# A nanobody against the PRC barrel domain of RimM

A tryptophan ended the target chain, its broad indole ring lying at a site made of hydrophobic strands and more polar loops. The target was the PRC barrel domain of ribosome maturation factor RimM from Clostridium botulinum, and the binder was a nanobody. All structures and outcomes here came from computation, and none was measured.

Target sequence: EADTHYVVDLVGCMVYDSDNVELGKIFDVISTPSNDVYWIKEPKQLLIPVLKDIVLDINIDNKKIVIKPVRQW

Starting nanobody: QVQLQESGGGLVQPGGSLRLSCAASGRISDDYFSSWFRQAPGKEREFVAVAHFGIGKTFYADSVQGRFTVSRDDAKNTVYLQMNSLKPEDTAVYYCAIVDLPSPDTLNIYWGQGTQVTVSS

Folding the sequences together gives this model.
């Protein structure tokens, strides 16, 4: 429960990669059989599977999420 | 090594319809997202649609909502984009993509090479 993040808290978080490139805000969180997926609609559509090797940090208080750069997925 | 092949593009008059196909040349799991994008000359690539058929989630860009529909033929391992009420503004190269999530911590991403759609009198 301490590691659980509610969708309402994740939607609107700004996502950056570890090179400080701003990717966009989470529009929706999609639950699939294997993983949760963060969906960014703008400025460019991006699906971010919530994998340990991809989602590096989640800071709900600052509305900031850091991911591995897409080119490295 | 999955490859995606788009087909079904062509020249059509305004108000017409086309159905694009995206055929996979290998095995994709039951847990994947299928996406369509398009790129007109001189413009950035634009999101068109995304679907996850297993969970019943589908999203469309505002510009195509109500005119385009994504579907799948499980027997052929093929995803479709039905495009109705086509407008000159829909003219673009259309690309399919698949984000395959076959198991926890596994990700495979596949892209097609694109198919041209031209809507013109």
């Amino acid at each position: 429960e301490a590691d659980t993040h509610y969708v309402v808290d994740l939607v609107g978080c700004m996502v950056y990669d570890s090179d400080n490139v701003e990717l966009g805000k989470i529009f929706d969180v999609i639950s699939t059989p294997s993983n949760d997926v963060y969906w960014i609609k703008e400025p460019k559509q991006l699906l971010i599977p919530v994998l340990k090797d991809i989602v590096l940090d989640i800071n709900i208080d600052n509305k900031k999420i850091v991911i591995k750069p897409v080119r490295q997925w | 090594q999955v490859q995606l092949q788009e087909s079904g593009g062509g020249l059509v008059q305004p108000g017409g319809s086309l159905r694009l196909s995206c055929a996979a040349s290998g095995r994709i799991s039951d847990d994947y997202f299928s996406s369509w994008f398009r790129q007109a000359p001189g413009k950035e690539r634009e999101f068109v649609a995304v679907a996850h058929f297993g969970i019943g989630k589908t999203f469309y860009a505002d510009s195509v909502q109500g005119r385009f529909t994504v579907s799948r033929d499980d027997a052929k391992n093929t995803v479709y984009l039905q495009m109705n009420s086509l407008k000159p503004e829909d003219t673009a190269v259309y690309y399919c993509a698949i984000v395959d999530l076959p198991s926890p911590d596994t990700l495979n991403i596949y892209w097609g090479q694109g198919t041209q759609v031209t809507v013109s009198s």

Residues were numbered sequentially along each chain, without an antibody numbering scheme. In the starting model, the binder's CDR1 met the target's T32–S34 loop and neighbouring strands, CDR2 reached target I30, T32 and W39, and CDR3 lay against target S34, P49, L51 and the terminal W73. Each variant carried one swap in the binder and was compared with the parent, the best design up to that point.

## L101A

The binder's L101, in CDR3, packed on target P49 and hydrogen-bonded through its backbone to target S34. Following L101A, the nanobody was predicted to bind more weakly, and the swap was dropped. No reliable pose emerged. Alanine could still offer the backbone bond, so the missing side-chain bulk was the likelier cause.

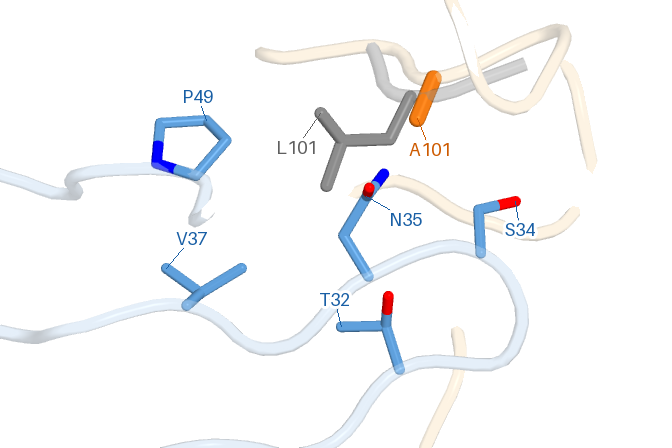
L101A laid onto the parent's pose near target S34 and P49, with the old side chain gray, the new one orange and target residues blue. Each close-up shows one of several predicted models, with close polar atoms joined by dashes; the text follows the consensus of the predictions, so the two can differ.

## L101N

L101N put an amide in place of the same leucine beside target P49. Its modelled effect was to reduce binding greatly, leaving the parent unchanged. The complex could not be placed with confidence. Asparagine is close to leucine in size, which suggested that the position needed nonpolar character as well as volume.

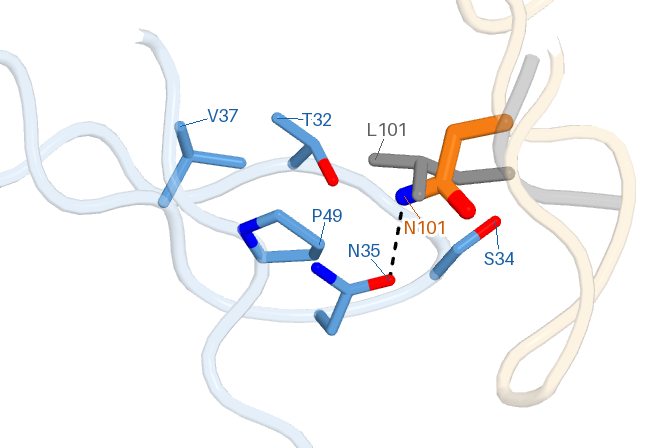
L101N near target S34, V37 and P49.

## D31Y

In CDR1, the binder's D31 hydrogen-bonded to target T32 and S34, including the S34 backbone, and rested against P33. Once D31Y was in the sequence, expected affinity was far lower, and aspartate stayed. The variant had no dependable pose. A compact carboxylate can accept hydrogen bonds from hydroxyls and backbone amides together, an arrangement that tyrosine probably could not reproduce.

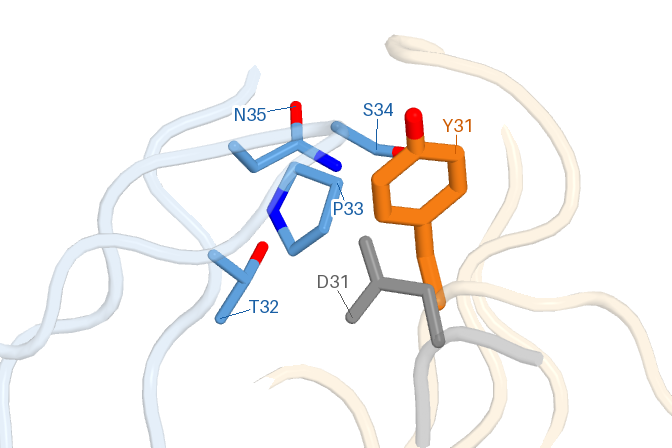
D31Y laid onto the parent's pose beside target T32, P33 and S34.

## I55R

The binder's I55, in CDR2, only grazed the target from I30 to P33. For I55R, the predicted call was much weaker binding, and the swap was discarded. No convincing complex formed. Such light contacts did not explain so large a loss, though a long, charged side chain may have been hard to accommodate there.

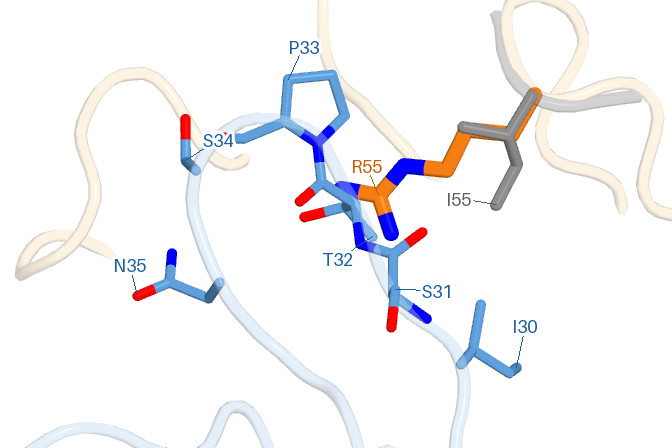
I55R laid onto the parent's pose along target I30 to N35.

## L101F

L101F replaced the CDR3 leucine that touched target S34 and P49 with an aromatic ring. Following this swap, the nanobody was predicted to bind more strongly, and the variant became the parent. F101 packed on target V37 as well as P49, although the backbone bond to S34 was gone. The larger side chain probably covered more of this nonpolar strand surface.

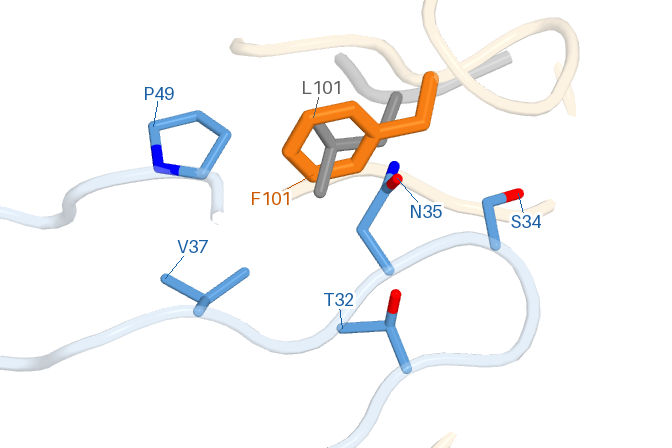
L101F near target S34, V37 and P49.

## K57W

The binder's K57, in CDR2, made only glancing contact with target D28. What K57W did to computed binding was improve it greatly, and it was carried forward with L101F. W57 lay against target I30, W39 and L47, while binder F59 gained contact with target Q45 and binder F101 with target S34. The indole apparently covered a hydrophobic patch that lysine had left unused.

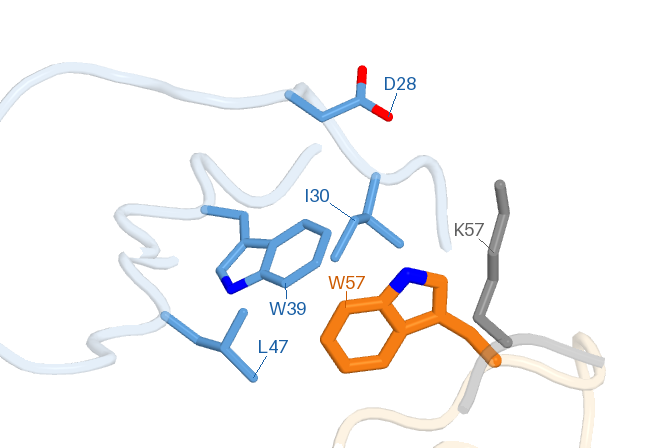
K57W with target D28, I30, W39 and L47.

## F33L

In this parent, the binder's CDR1 residue F33 sat against target T32, V37 and L47. With F33L in the sequence, predicted affinity fell sharply, so phenylalanine was retained. The model gave no trustworthy pose. Leucine is also hydrophobic, suggesting that the ring's reach or flat shape mattered here.

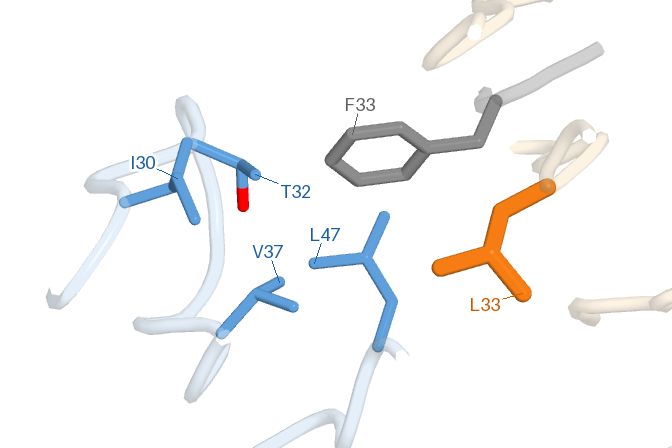
F33L among target I30, T32, V37 and L47.

## D105G

The binder's D105, in CDR3, just brushed target L51. The computed verdict on D105G was essentially no change in binding, and the parent was kept. Glycine brushed L51 too. Elsewhere, binder F33 gained target I30 and binder F47 and V50 gained target W39, while binder W57 lost target L47 and binder F59 lost target Q45. The aspartate side chain seemed to contribute little.

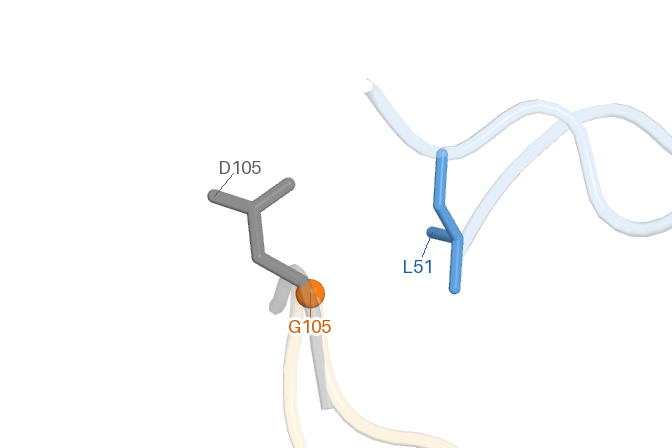
D105G beside target L51.

## L107K

The binder's L107, in CDR3, packed against the target's terminal W73. Following L107K, modelled binding was far weaker, and the swap was set aside. Yet lysine still touched W73, hydrogen-bonded to its backbone and formed a salt bridge with target D53, while binder F101 lost target S34. These contacts did not readily explain the drop. Possibly the new polar bonds failed to repay the cost of pulling a charge out of water.

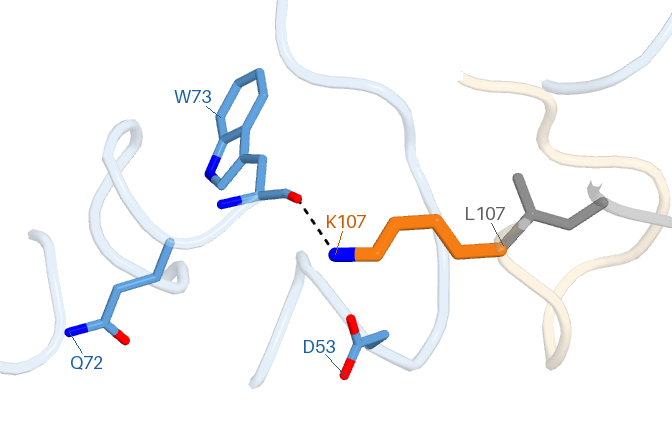
L107K near target D53, Q72 and W73, with the parent laid onto the variant's pose.

## W57V

W57V shortened the CDR2 side chain that spanned target I30, W39 and L47. Its predicted effect was a large reduction in binding, so tryptophan remained. Valine reached only I30. Although nonpolar, it was probably too small to bridge the neighbouring strands.

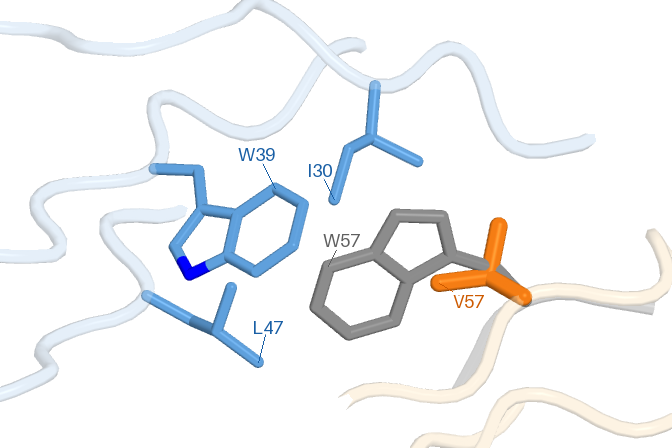
W57V with target I30, W39 and L47.

## H52S

The binder's H52, in CDR2, leaned on target T32. Once H52S was present, expected affinity was much lower, and histidine was kept. The pose became uncertain. The imidazole may have filled space beside T32 or supported the binder's own loops in a way that serine could not.

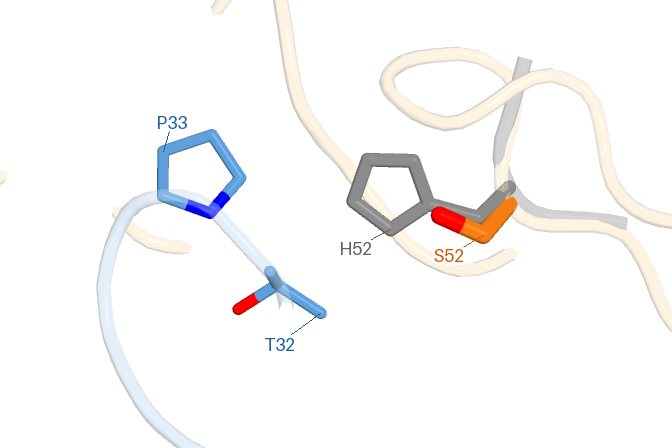
H52S laid onto the parent's pose near target T32 and P33.

## V99M

The binder's V99, in CDR3, had no persistent contact with the target. For V99M, the prediction was stronger binding, and the swap joined K57W and L101F in a new parent. M99 packed on target P49 and W73. Binder F33 also gained target I30, F101 gained target V37, and L107 gained target P49. Methionine's longer, flexible chain probably reached nonpolar surface beyond valine's range.

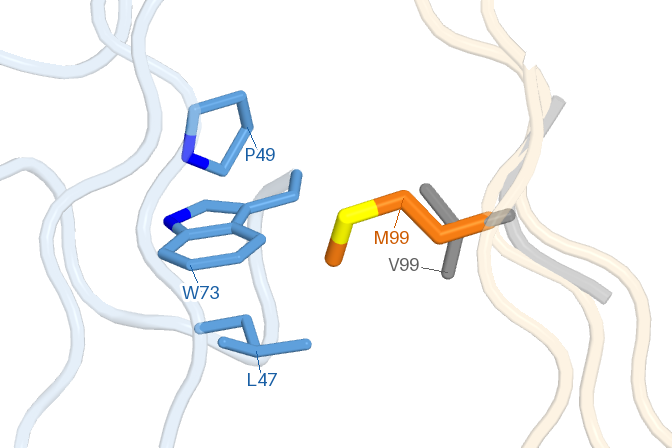
V99M near target L47, P49 and W73.

## F33Q

The binder's F33 now touched target I30, T32, V37 and L47. Following F33Q, the nanobody was expected to bind far more weakly, and the parent stood. No well-defined pose was found. A polar amide was presumably a poor substitute for a ring among these mostly hydrocarbon side chains.

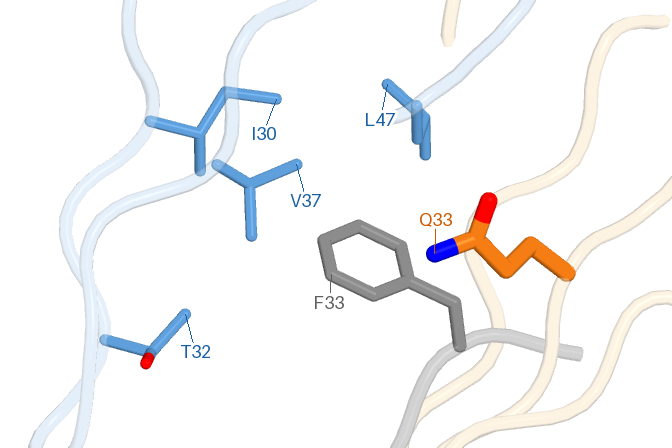
F33Q among target I30, T32, V37 and L47.

## W57G

W57G removed the CDR2 side chain covering target I30, W39 and L47 altogether. It reduced computed binding greatly and was not kept. The variant lacked a credible pose. Taken with lysine and valine, glycine suggested that this patch called for a broad nonpolar surface.

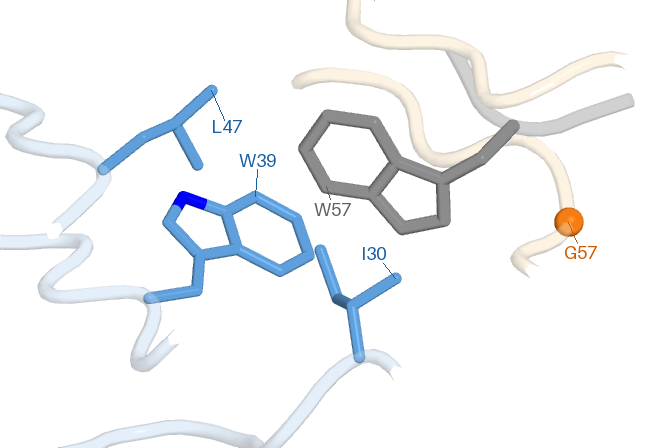
W57G with target I30, W39 and L47.

## F33M

F33M put a flexible chain where the binder's ring had met target I30, T32, V37 and L47. With it, predicted affinity was lower, and the parent was unchanged. Methionine held I30, V37 and L47 but missed T32. Binder M99 lost target W73, and binder F101 traded packing on target S34 for a backbone hydrogen bond. Methionine apparently supplied much of the ring's reach without its shape.

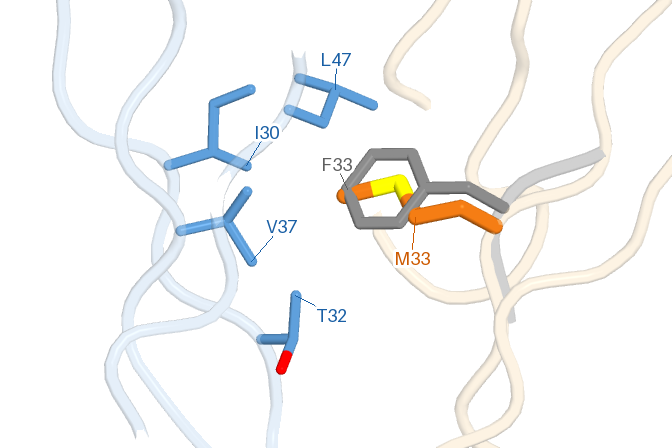
F33M among target I30, T32, V37 and L47.

## F33Y

F33Y added a hydroxyl to the same ring, between target I30, T32, V37 and L47. The modelled result was weaker binding, so phenylalanine stayed. Tyrosine kept these contacts except I30, while binder D31 lost its hydrogen bond to target T32 and binder M99 lost target W73. The hydroxyl may have displaced the ring enough to disturb the wider interface.

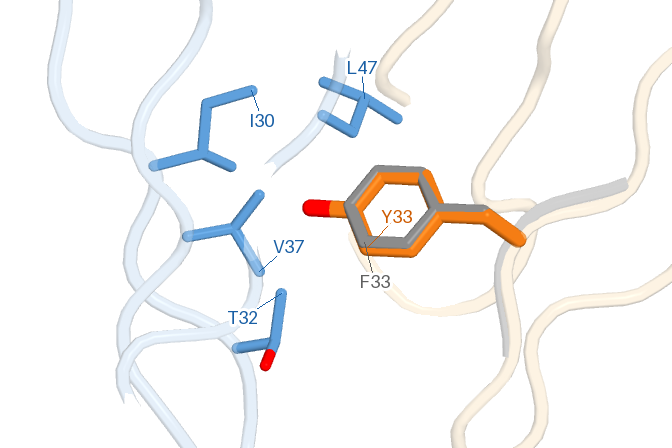
F33Y among target I30, T32, V37 and L47.

## F101A

In CDR3, the binder's F101 rested on target S34, V37 and P49. Following F101A, predicted binding was weaker, and the swap was dropped. Alanine merely skimmed target S34, N35 and L51. Binder L107 gained target I54, but binder D31 lost its bond to target T32 and binder M99 lost target W73. As with L101A, a methyl group seemed too small to cover P49.

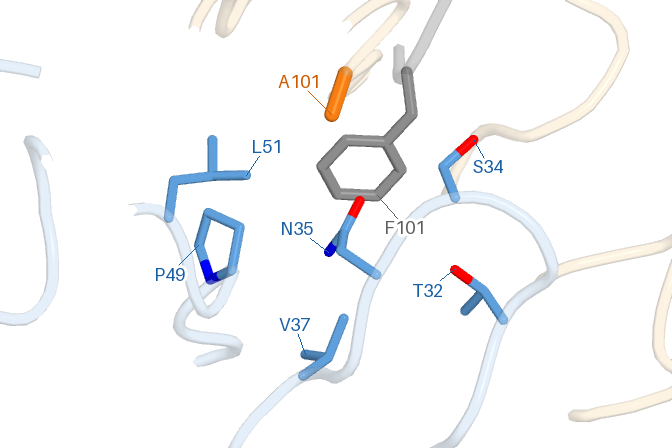
F101A near target S34, N35, V37, P49 and L51.

## F101L

F101L restored the original leucine in place of the ring on target S34, V37 and P49. It did essentially nothing to computed binding, and the parent kept phenylalanine. Leucine packed on P49 and recovered the backbone bond to S34. Phenylalanine's earlier advantage was thus not evident alongside W57 and M99, suggesting that either large hydrophobic residue could serve in this background.

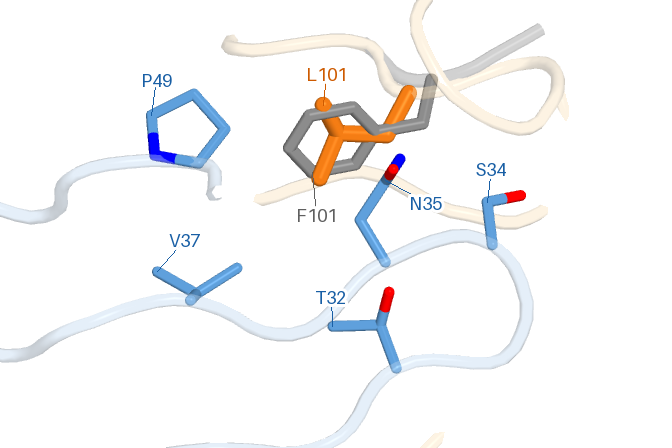
F101L near target S34, V37 and P49.

## M99R

The binder's M99 lay against target P49 and W73. Once M99R was introduced, expected affinity was far lower, and methionine was retained. No reliable complex was obtained. Arginine had ample length, but its charged tip was probably ill suited to this nonpolar spot.

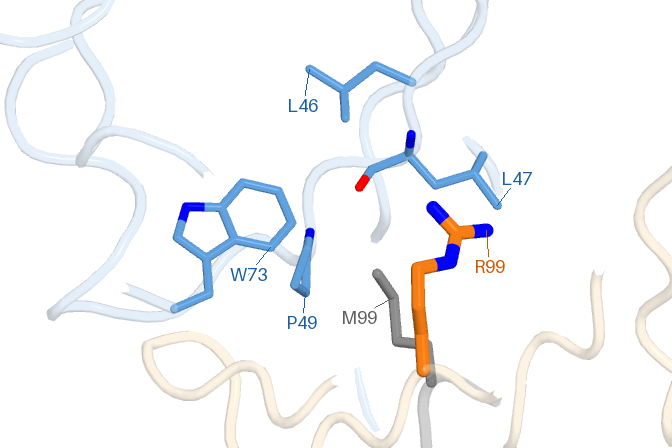
M99R laid onto the parent's pose near target L47, P49 and W73.

## The resulting design

The best design was K57W+V99M+L101F, predicted to bind far more strongly than the starting nanobody.

Final sequence: QVQLQESGGGLVQPGGSLRLSCAASGRISDDYFSSWFRQAPGKEREFVAVAHFGIGWTFYADSVQGRFTVSRDDAKNTVYLQMNSLKPEDTAVYYCAIMDFPSPDTLNIYWGQGTQVTVSS

Its interface was modelled with confidence. Around the swapped positions, binder F59 packed on target W39, K41 and Q45, and binder I109 on target W73. From the framework, binder F47 touched target Q45, and binder E44 formed a salt bridge with target K44.

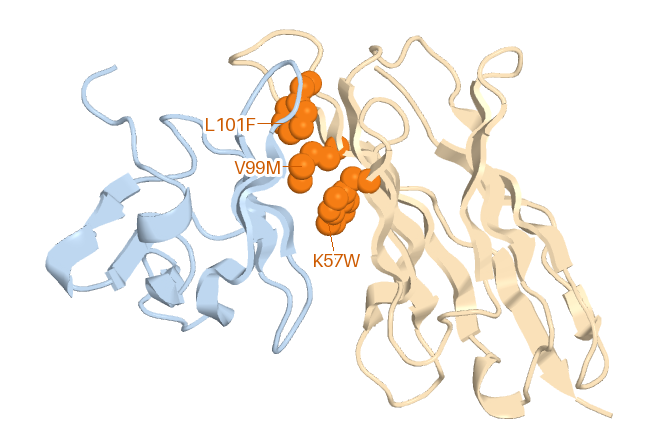
The whole final complex, with the target pale blue, the binder pale orange and the side chains that differ from the start as orange spheres.

## What the target wanted from a binder

The predictions favored broad, nonpolar coverage of the target's strands. Tryptophan at binder position 57, spanning target I30, W39 and L47, gave the largest predicted gain. Phenylalanine at binder position 33, against target I30, T32, V37 and L47, outperformed every replacement tried, even tyrosine. Around target P49 and W73, the models preferred hydrophobic CDR3 residues: methionine at 99, phenylalanine or leucine at 101, and leucine at 107.

At the target's T32–S34 loop, the predictions favored keeping the binder's hydrogen-bonding D31 and the ring of H52, though each was tested against only one alternative. Binder position 105 tolerated glycine without benefit.

The changes to avoid, by these predictions, were small side chains at binder positions 52, 57 and 101, polar amides at 33 and 101, tyrosine at 31, and positive charges at 55, 99 and 107, even where a charge could form a new salt bridge.